# Fitting a minibinder to an alpha/beta hydrolase

A leucine on a helix of the target, an alpha/beta domain hydrolase, offers a nonpolar surface amid charged neighbors. A 64-residue minibinder is modelled against it and a nearby proline-bearing loop. All structures and binding changes here come from computer prediction, not measurement.

Target sequence: MSKKVRLEEAAQKFSDDNSSSPFLFELEPAEGRKLVDEVQSSEIHKYPATLEDKEVDLGELGKINVRFVEPEDTTEKLPVIFYIHGAGWVFGNAHTHDKLIRELAYRTNSVVVFPEYSLSPEAKYPTAIHQNFEVLKKVKELGEERNWDTDNLIVAGDSVGGNMATVMTLLAKQNNGPKLSGQLLFYPVTDANFDTDSYQEFATGYFLYREGMKWFWDQYTTSESDRAEITASPLRASLDELKGLPEALVLTGEADVLRDEGEAYADKLRAAGVPVTAARYGGIIHDFVMLNVLDQTKATRAAMNQAVSWVKDLRK

Starting binder: SLLFYLMKYLSSFQQRYFRVKIKKFQEKDMKKNGADTPKTRRELAEKLEELAPEAERYIREAQQ

Predicted starting complex, target first:
């Protein structure tokens, strides 16, 4: 079988710290949420930003908080990054992703629009993708009040947020709008298939366990037929369904169960004629751009530099 | 308490797990009984004793 992967020191320590019971997938969701919040409460450098929280009423889809993250003291019309957070559909919020979204806003000179969609299992597929899409459709309206350049609209996300970000591109195609400039996908979930080579190689010991992903899919979906929908498993989309989607950047980590499905999705987008940049970062684990403890790893700094550069190039 | 002693031998994540459990217990007990009374101090001590076997188990499992 494949040899054991040597990780950057911080990634090895974090993997070791998370290699014993209790695992997040063994806890009640509410208990796990508090623990994930605590993990992300470490004192760390964060880029300056102006934060606004707005409750958005989505009718039958409920009311959700949307956070706007802007560079301080800007007078410019800001292009938009619509950022959908990861953490297994069950965890995550504006606090857990605060470091990441402040960096994106500051370094790309953008407003980051961050919907805090309803979490699973309380709200199962397809609730969160519909909530996210309704907020995405409101970006132009929200921007009229806030001096945004809504013609420059990138969808972005990490892990399951990357899943839902690329699903936004499918929904936008199906509904003839809104027009999207690009998709920025950090180690995205793309398929409910637990038998890829990376799933086998990294099943345990690398923070995101195969058993954990099975549990997340169980929390998110009610049936296997739900998992077969391209709005849950976008890797299953046909080339025709992927044709015309916006340009993509897909970033993956070496020691990640999701690595192969993320790279396969990048390959499939390219086969459909979508411009795609894809990169794999060595010696690193899942969630590396989000986790505060991994912020100063070489892989994280390189991935964020590439993401910032790609965003700027896309907007030329 | 025995729990706090045992926590020194746990991973950072496991220590956070127990801290979150203790915090949740204290918040609920404070709403019911008020903060920092003889009763709430006794109930906290009892909760810490209740949690110690779980910490012992995790230490034992790590030695495998």
């Amino acid at each position: 079988m494949s040899k054991k992967v040597r990780l950057e020191e911080a990634a090895q320590k974090f993997s070791d710290d998370n290699s014993s019971s209790p695992f997040l997938f063994e806890l009640e969701p509410a208990e796990g949420r508090k623990l994930v919040d605590e993990v992300q409460s470490s004192e760390i450098h964060k880029y300056p930003a102006t934060l606004e929280d707005k409750e958005v009423d989505l009718g039958e889809l409920g009311k959700i908080n949307v956070r706007f993250v802007e560079p301080e003291d800007t007078t410019e019309k800001l292009p938009v990054i619509f950022y959908i957070h990861g953490a297994g559909w069950v965890f995550g919020n504006a606090h857990t992703h605060d470091k990441l979204i402040r960096e994106l806003a500051y370094r790309t000179n953008s407003v980051v629009v961050f919907p805090e969609y309803s979490l699973s299992p309380e709200a199962k597929y397809p609730t969160a993708i519909h909530q996210n899409f309704e907020v995405l459709k409101k970006v132009k309206e929200l921007g009229e009040e806030r001096n945004w350049d809504t013609d420059n609209l990138i969808v972005a996300g990490d892990s399951v947020g990357g899943n839902m970000a690329t699903v936004m591109t499918l929904l936008a195609k199906q509904n003839n709008g809104p027009k999207l400039s690009g998709q920025l996908l950090f180690y995205p979930v793309t398929d409910a298939n637990f038998d890829t080579d990376s799933y086998q190689e990294f099943a345990t010991g690398y923070f995101l366990y195969r058993e954990g992903m099975k549990w997340f899919w169980d929390q998110y979906t009610t049936s296997e037929s739900d998992r077969a929908e391209i709005t849950a498993s976008p890797l299953r989309a046909s080339l025709d369904e992927l044709k015309g989607l916006p340009e993509a950047l897909v970033l993956t980590g070496e020691a990640d169960v999701l690595r192969d499905e993320g790279e396969a999705y990048a390959d499939k987008l390219r086969a459909a004629g979508v411009p795609v940049t894809a990169a794999r970062y060595g010696g690193i684990i899942h969630d590396f751009v989000m986790l505060n403890v991994l912020d100063q790893t070489k892989a994280t700094r390189a991935a964020m530099n590439q993401a910032v550069s790609w965003v700027k190039d896309l907007r030329k | 308490s025995l729990l706090f002693y045992l926590m020194k031998y746990l991973s950072s994540f496991q220590q956070r797990y127990f801290r979150v459990k203790i915090k949740k217990f204290q918040e609920k007990d404070m709403k019911k009984n008020g903060a920092d009374t003889p009763k709430t101090r006794r109930e906290l001590a009892e909760k810490l004793e209740e949690l110690a076997p779980e910490a012992e188990r995790y230490i034992r499992e790590a030695q495998q």

The binder's second helix lays F13, Y17 and V20 against that leucine, target L35. Each mutant is compared with the baseline, the best design so far.

## The second helix and its approach

What happens with F to Y at position 4 together with F to R at position 13? Binder F4, in the first helix, has no steady target contact, while F13 touches target N18, L24, L35 and V39. Predicted binding is reduced, and no reliable complex emerges. A charge may suit that largely nonpolar patch poorly, but the two mutations cannot be separated.

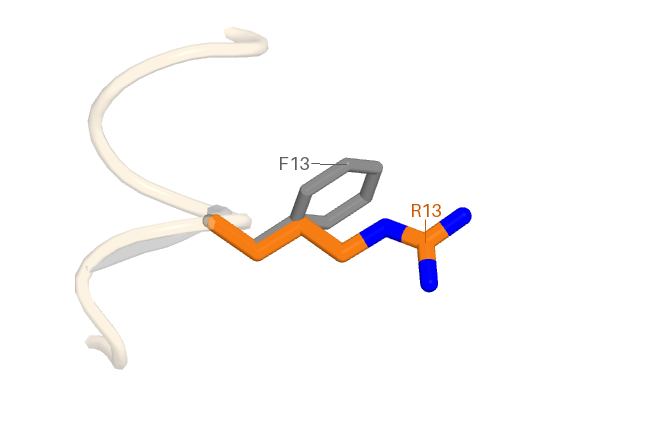
F to R at position 13, with the old binder overlaid on the new pose (old side chain gray, new orange); target residues, blue in close-ups, are too distant to appear. Throughout, dashed lines are the polar contacts of just the one model drawn; the text goes by what most predictions agree on, which may be fewer bonds.

How does R to T at position 16 fare? The arginine, on the second helix, lies against target E38 and V39. This mutant is predicted to bind far more tightly and becomes the baseline. Threonine touches target L35 and E38, and its short, branched side chain may fit beside the leucine better than a long, flexible one.

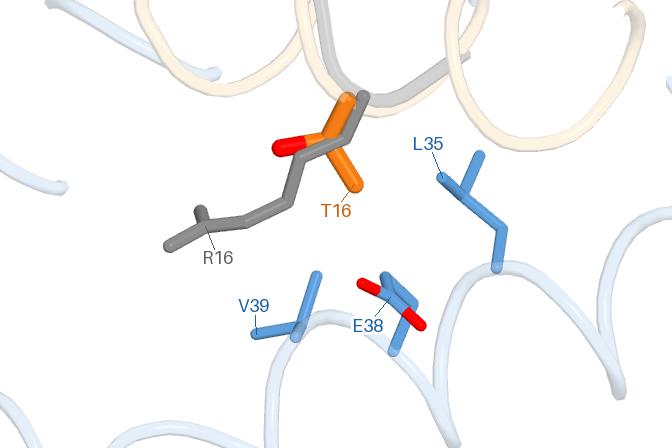
R to T at position 16, with target L35, E38 and V39.

What follows from S to N at position 11? This loop serine rests on target D17 and hydrogen-bonds to its backbone. The calculation disfavors the mutation. Asparagine keeps both interactions, so the contacts do not explain the result.

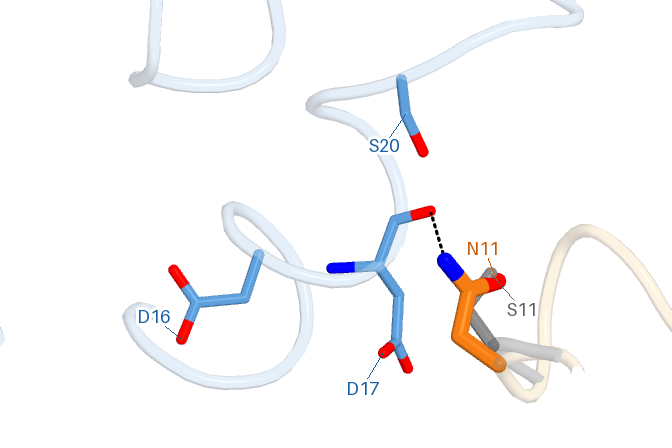
S to N at position 11, with target D16, D17 and S20.

## Charged positions in and around the interface

What about E to K at position 50 with E to A at position 56? Neither third-helix glutamate touches the target consistently. The pair is predicted to be very damaging, and the binder's placement becomes uncertain. The shift toward positive charge might disturb the binder's own fold, though no lost contact accounts for the effect.

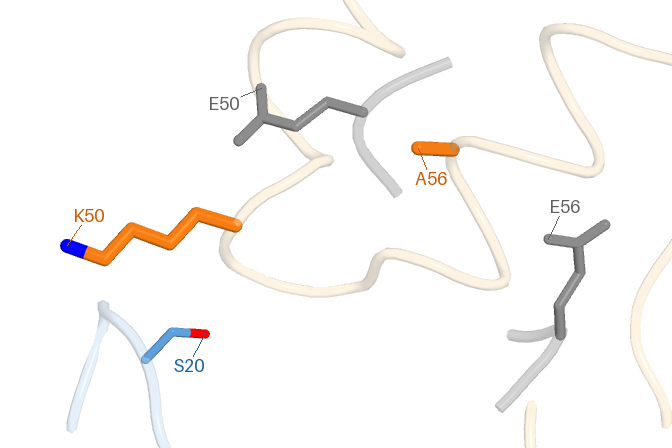
E to K at position 50 and E to A at position 56, with target S20 and the old binder overlaid on the new pose.

How does the interface respond to K to Y at position 21? The second-helix lysine forms a salt bridge with target E31. Predicted binding is sharply reduced, with no dependable pose. Tyrosine cannot supply the positive charge, which suggests that the ion pair matters.

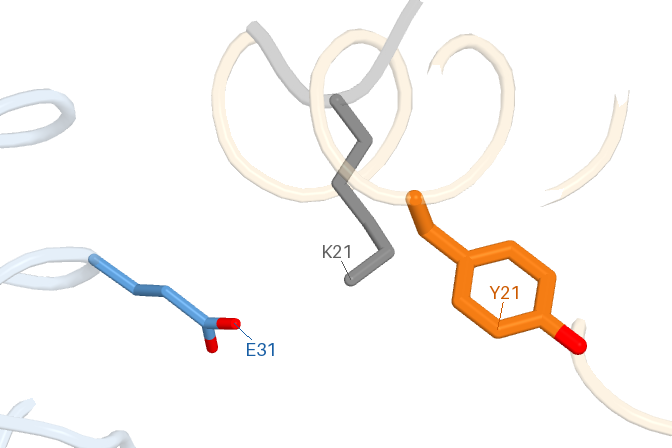
K to Y at position 21, with target E31.

## The nonpolar center

What does Y to F at position 17 do? The binder's tyrosine sits against target P22, L27 and L35. The mutant is predicted to bind far more weakly and cannot be placed reliably. Only the hydroxyl is removed, so that group probably contributes, although the contacts show no hydrogen bond for it.

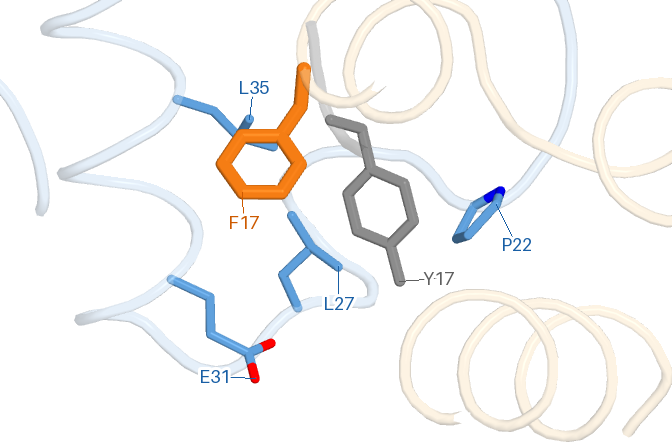
Y to F at position 17, with target P22, L27, E31 and L35.

And F to I at position 13? The phenylalanine spans target N18, L24, L35 and V39. Isoleucine is strongly disfavored by the calculation, and the binding geometry is left in doubt. Hydrophobicity alone seems insufficient; a shorter side chain branched near the backbone may lack the reach.

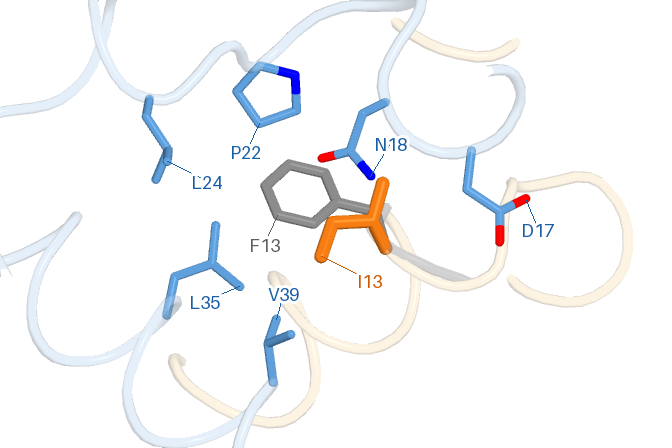
F to I at position 13, with target residues including N18, L24, L35 and V39.

What comes of F to K at position 13, replacing the same ring on the same patch? Predicted binding is greatly reduced, again without a trustworthy pose. Lysine has length, but its charged tip is probably unwelcome among leucines and valine.

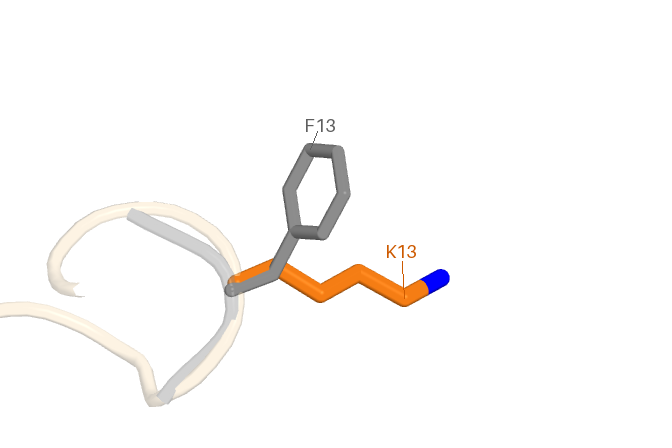
F to K at position 13, with the old binder overlaid on the new pose and no target residue near enough to draw.

## The flanks of the site

What is the effect of K to T at position 24? This lysine, farther along the second helix, only grazes target K34. Predicted binding is improved, and T24 joins T16 in the baseline. Threonine settles against K34, plausibly because two positive charges no longer repel each other.

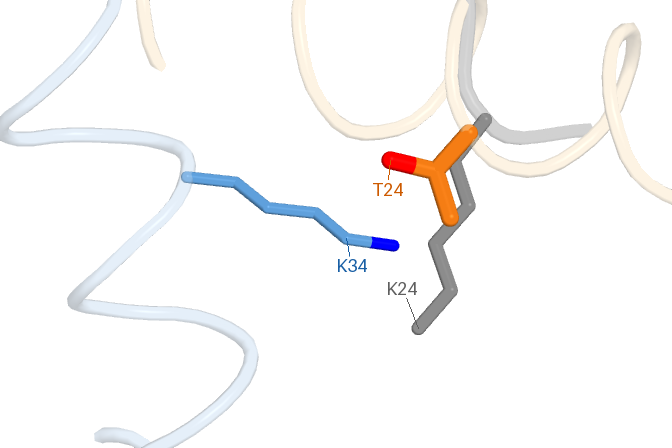
K to T at position 24, with target K34.

Where does Y to A at position 58 lead? From the third helix, the tyrosine covers target S21 and P22. The calculation strongly disfavors this mutant. Alanine makes no lasting target contact, presumably because a methyl group cannot reach the loop.

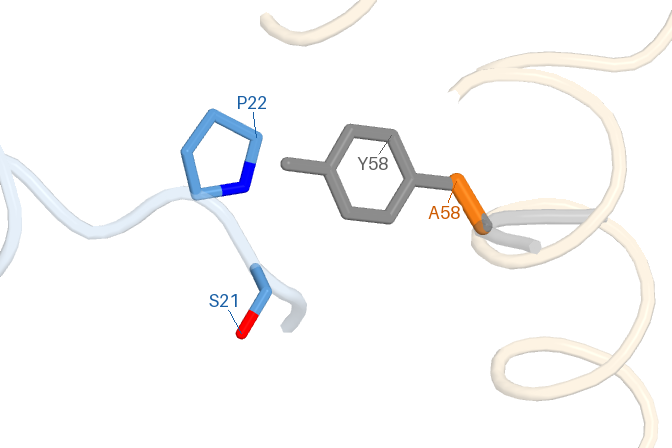
Y to A at position 58, with target S21 and P22.

## The center and the adjoining loops

How does F to N at position 13 compare? In this baseline, the ring contacts target D17, N18, L24, L35 and V39. The mutant is predicted to bind more weakly. Asparagine retains only D17 and N18, while binder S11 loses its hydrogen bond and binder Y17 parts from target L35. A small polar residue here appears to loosen its neighbors too.

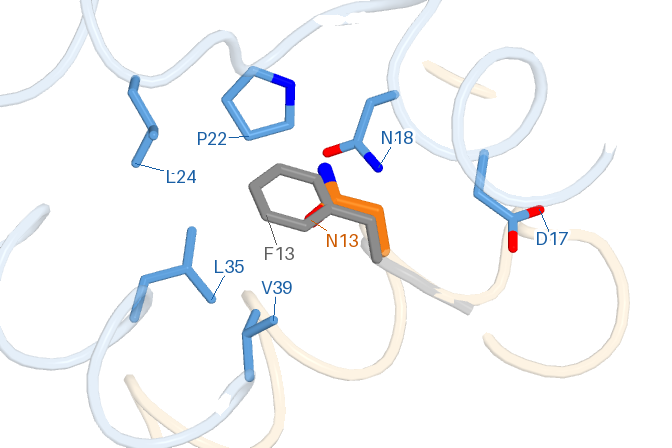
F to N at position 13, with target residues including D17, N18, L35 and V39.

What if Y to E at position 17 accompanies Y to L at position 58? Both tyrosines touch target P22; the first also meets L27 and L35, the second S21. Together the mutations are predicted to be severely damaging, leaving no credible arrangement. Losing both rings around the proline is a plausible cause, but each mutation's share is unknown.

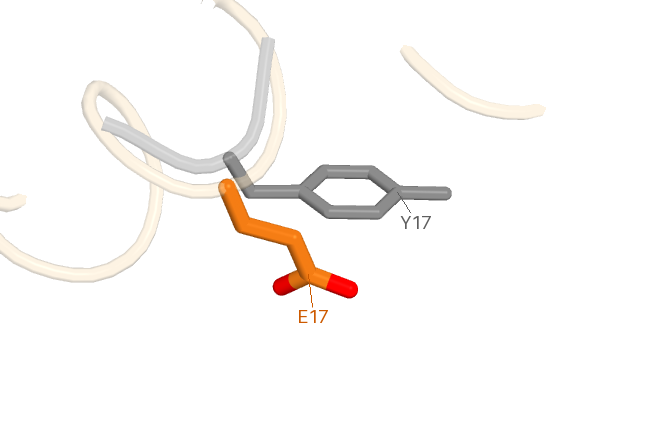
Y to E at position 17, with the old binder overlaid on the new pose and no target residue within drawing range.

What does F to K at position 13 do now that T24 is present? The ring it replaces touches target D17, N18, L24, L35 and V39. Predicted binding is reduced. This time lysine is modelled against target D17 and N18, hydrogen-bonding to the backbones of S20 and P22. Those bonds apparently cannot repay the lost nonpolar contacts and the lost hydrogen bond from binder S11.

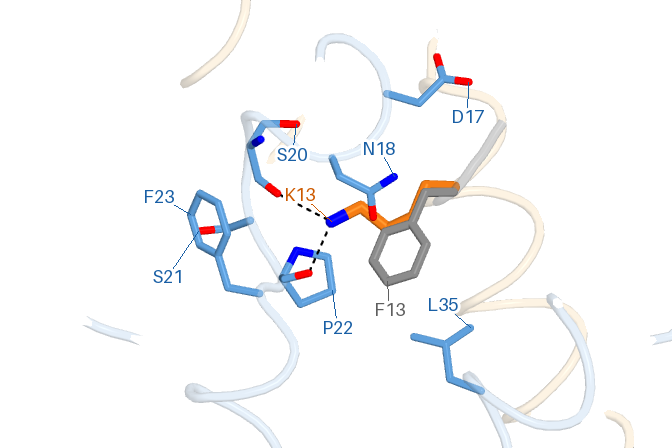
F to K at position 13, with target residues including D17, N18, S20 and P22.

How do S to N at position 11 and F to M at position 13 behave together? Serine bonds to the backbone of target D17, and phenylalanine covers the five residues just named. The combination is predicted to be advantageous, and both mutations enter the baseline. Asparagine preserves the hydrogen bond, while methionine keeps all of the ring's partners except L24. Its flexible, uncharged chain may mold to the patch. However, methionine is never tested alone, and asparagine alone is disfavored in an earlier baseline, so the gain belongs to the pair.

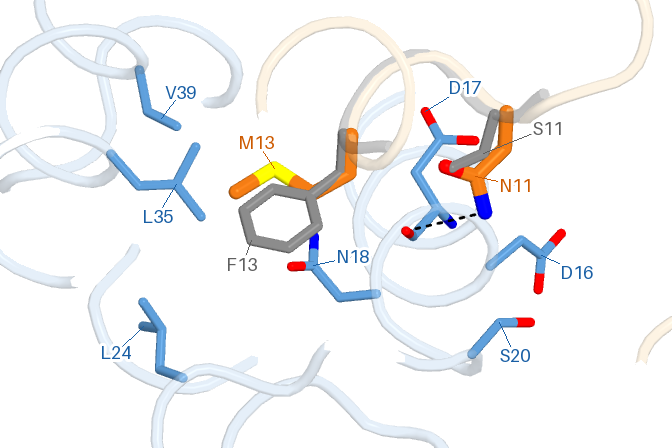
S to N at position 11 and F to M at position 13, with target residues including D17, N18, L35 and V39.

What results from N to K at position 11? The asparagine leans on target D17 and bonds to its backbone. Much weaker binding is predicted, with no well-defined pose. Despite the aspartate's opposite charge, lysine may be too long to reproduce that close backbone interaction.

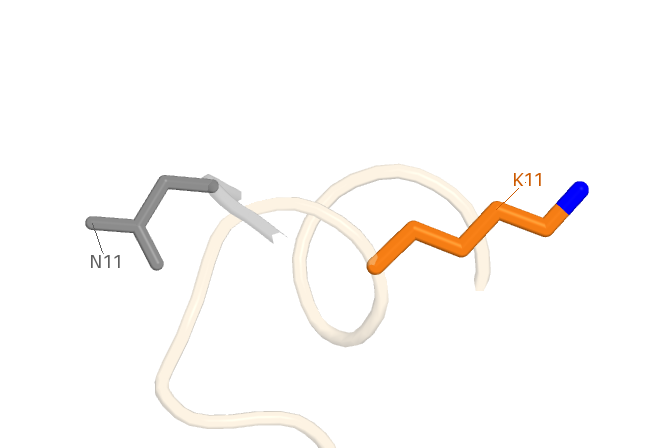
N to K at position 11, with the old binder overlaid on the new pose and no target residue close enough to show.

How does Y to K at position 17 turn out? The ring still rests on target P22, L27 and L35. This mutation is heavily disfavored by the calculation, which cannot position the binder with confidence. A flexible, charged chain is probably a poor substitute on three nonpolar residues.

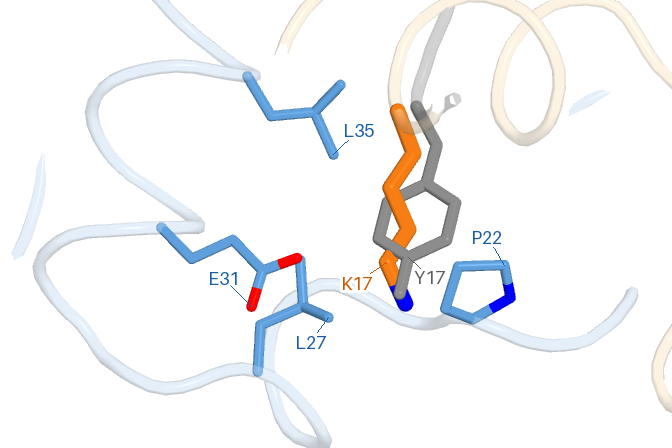
Y to K at position 17, with target P22, L27, E31 and L35.

## The whole interface

The best design carries S to N at position 11, F to M at position 13, R to T at position 16 and K to T at position 24. It is predicted to bind far more tightly than the start. Its confidently modelled interface also includes a salt bridge from binder K23 to target E38.

Final binder: SLLFYLMKYLNSMQQTYFRVKIKTFQEKDMKKNGADTPKTRRELAEKLEELAPEAERYIREAQQ

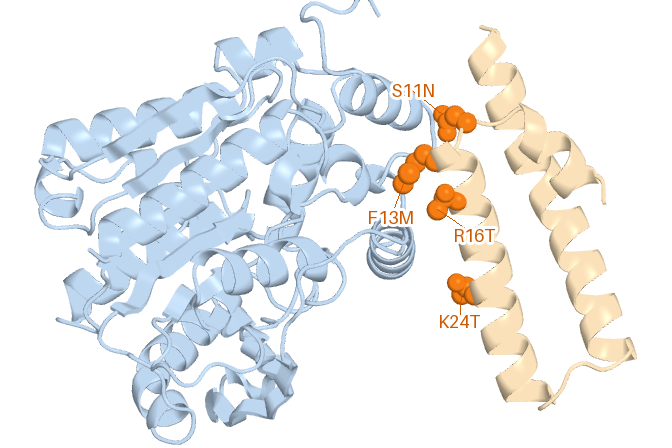
The final complex, with the target pale blue, the binder pale orange and side chains that differ from the start as orange spheres.

The predictions favor a binder that surrounds target L35 with uncharged side chains: methionine or phenylalanine at position 13, threonine at 16 and tyrosine at 17. On the flanks, they favor tyrosine at 58 against target P22, lysine at 21 opposite target E31, and threonine at 24 beside target K34. Position 11 suits a short polar residue that bonds to the backbone of target D17, either serine alongside F13 or, better, asparagine alongside M13. Binder V20 adds packing and Q14 bonds to the backbone of target S21, though neither is varied.

The calculations argue against charged, small polar or beta-branched residues at position 13, lysine at 11, replacing either interface tyrosine, and giving up the salt bridge at 21. They also favor leaving the binder's E50 and E56 pair in place, even though neither steadily touches the target.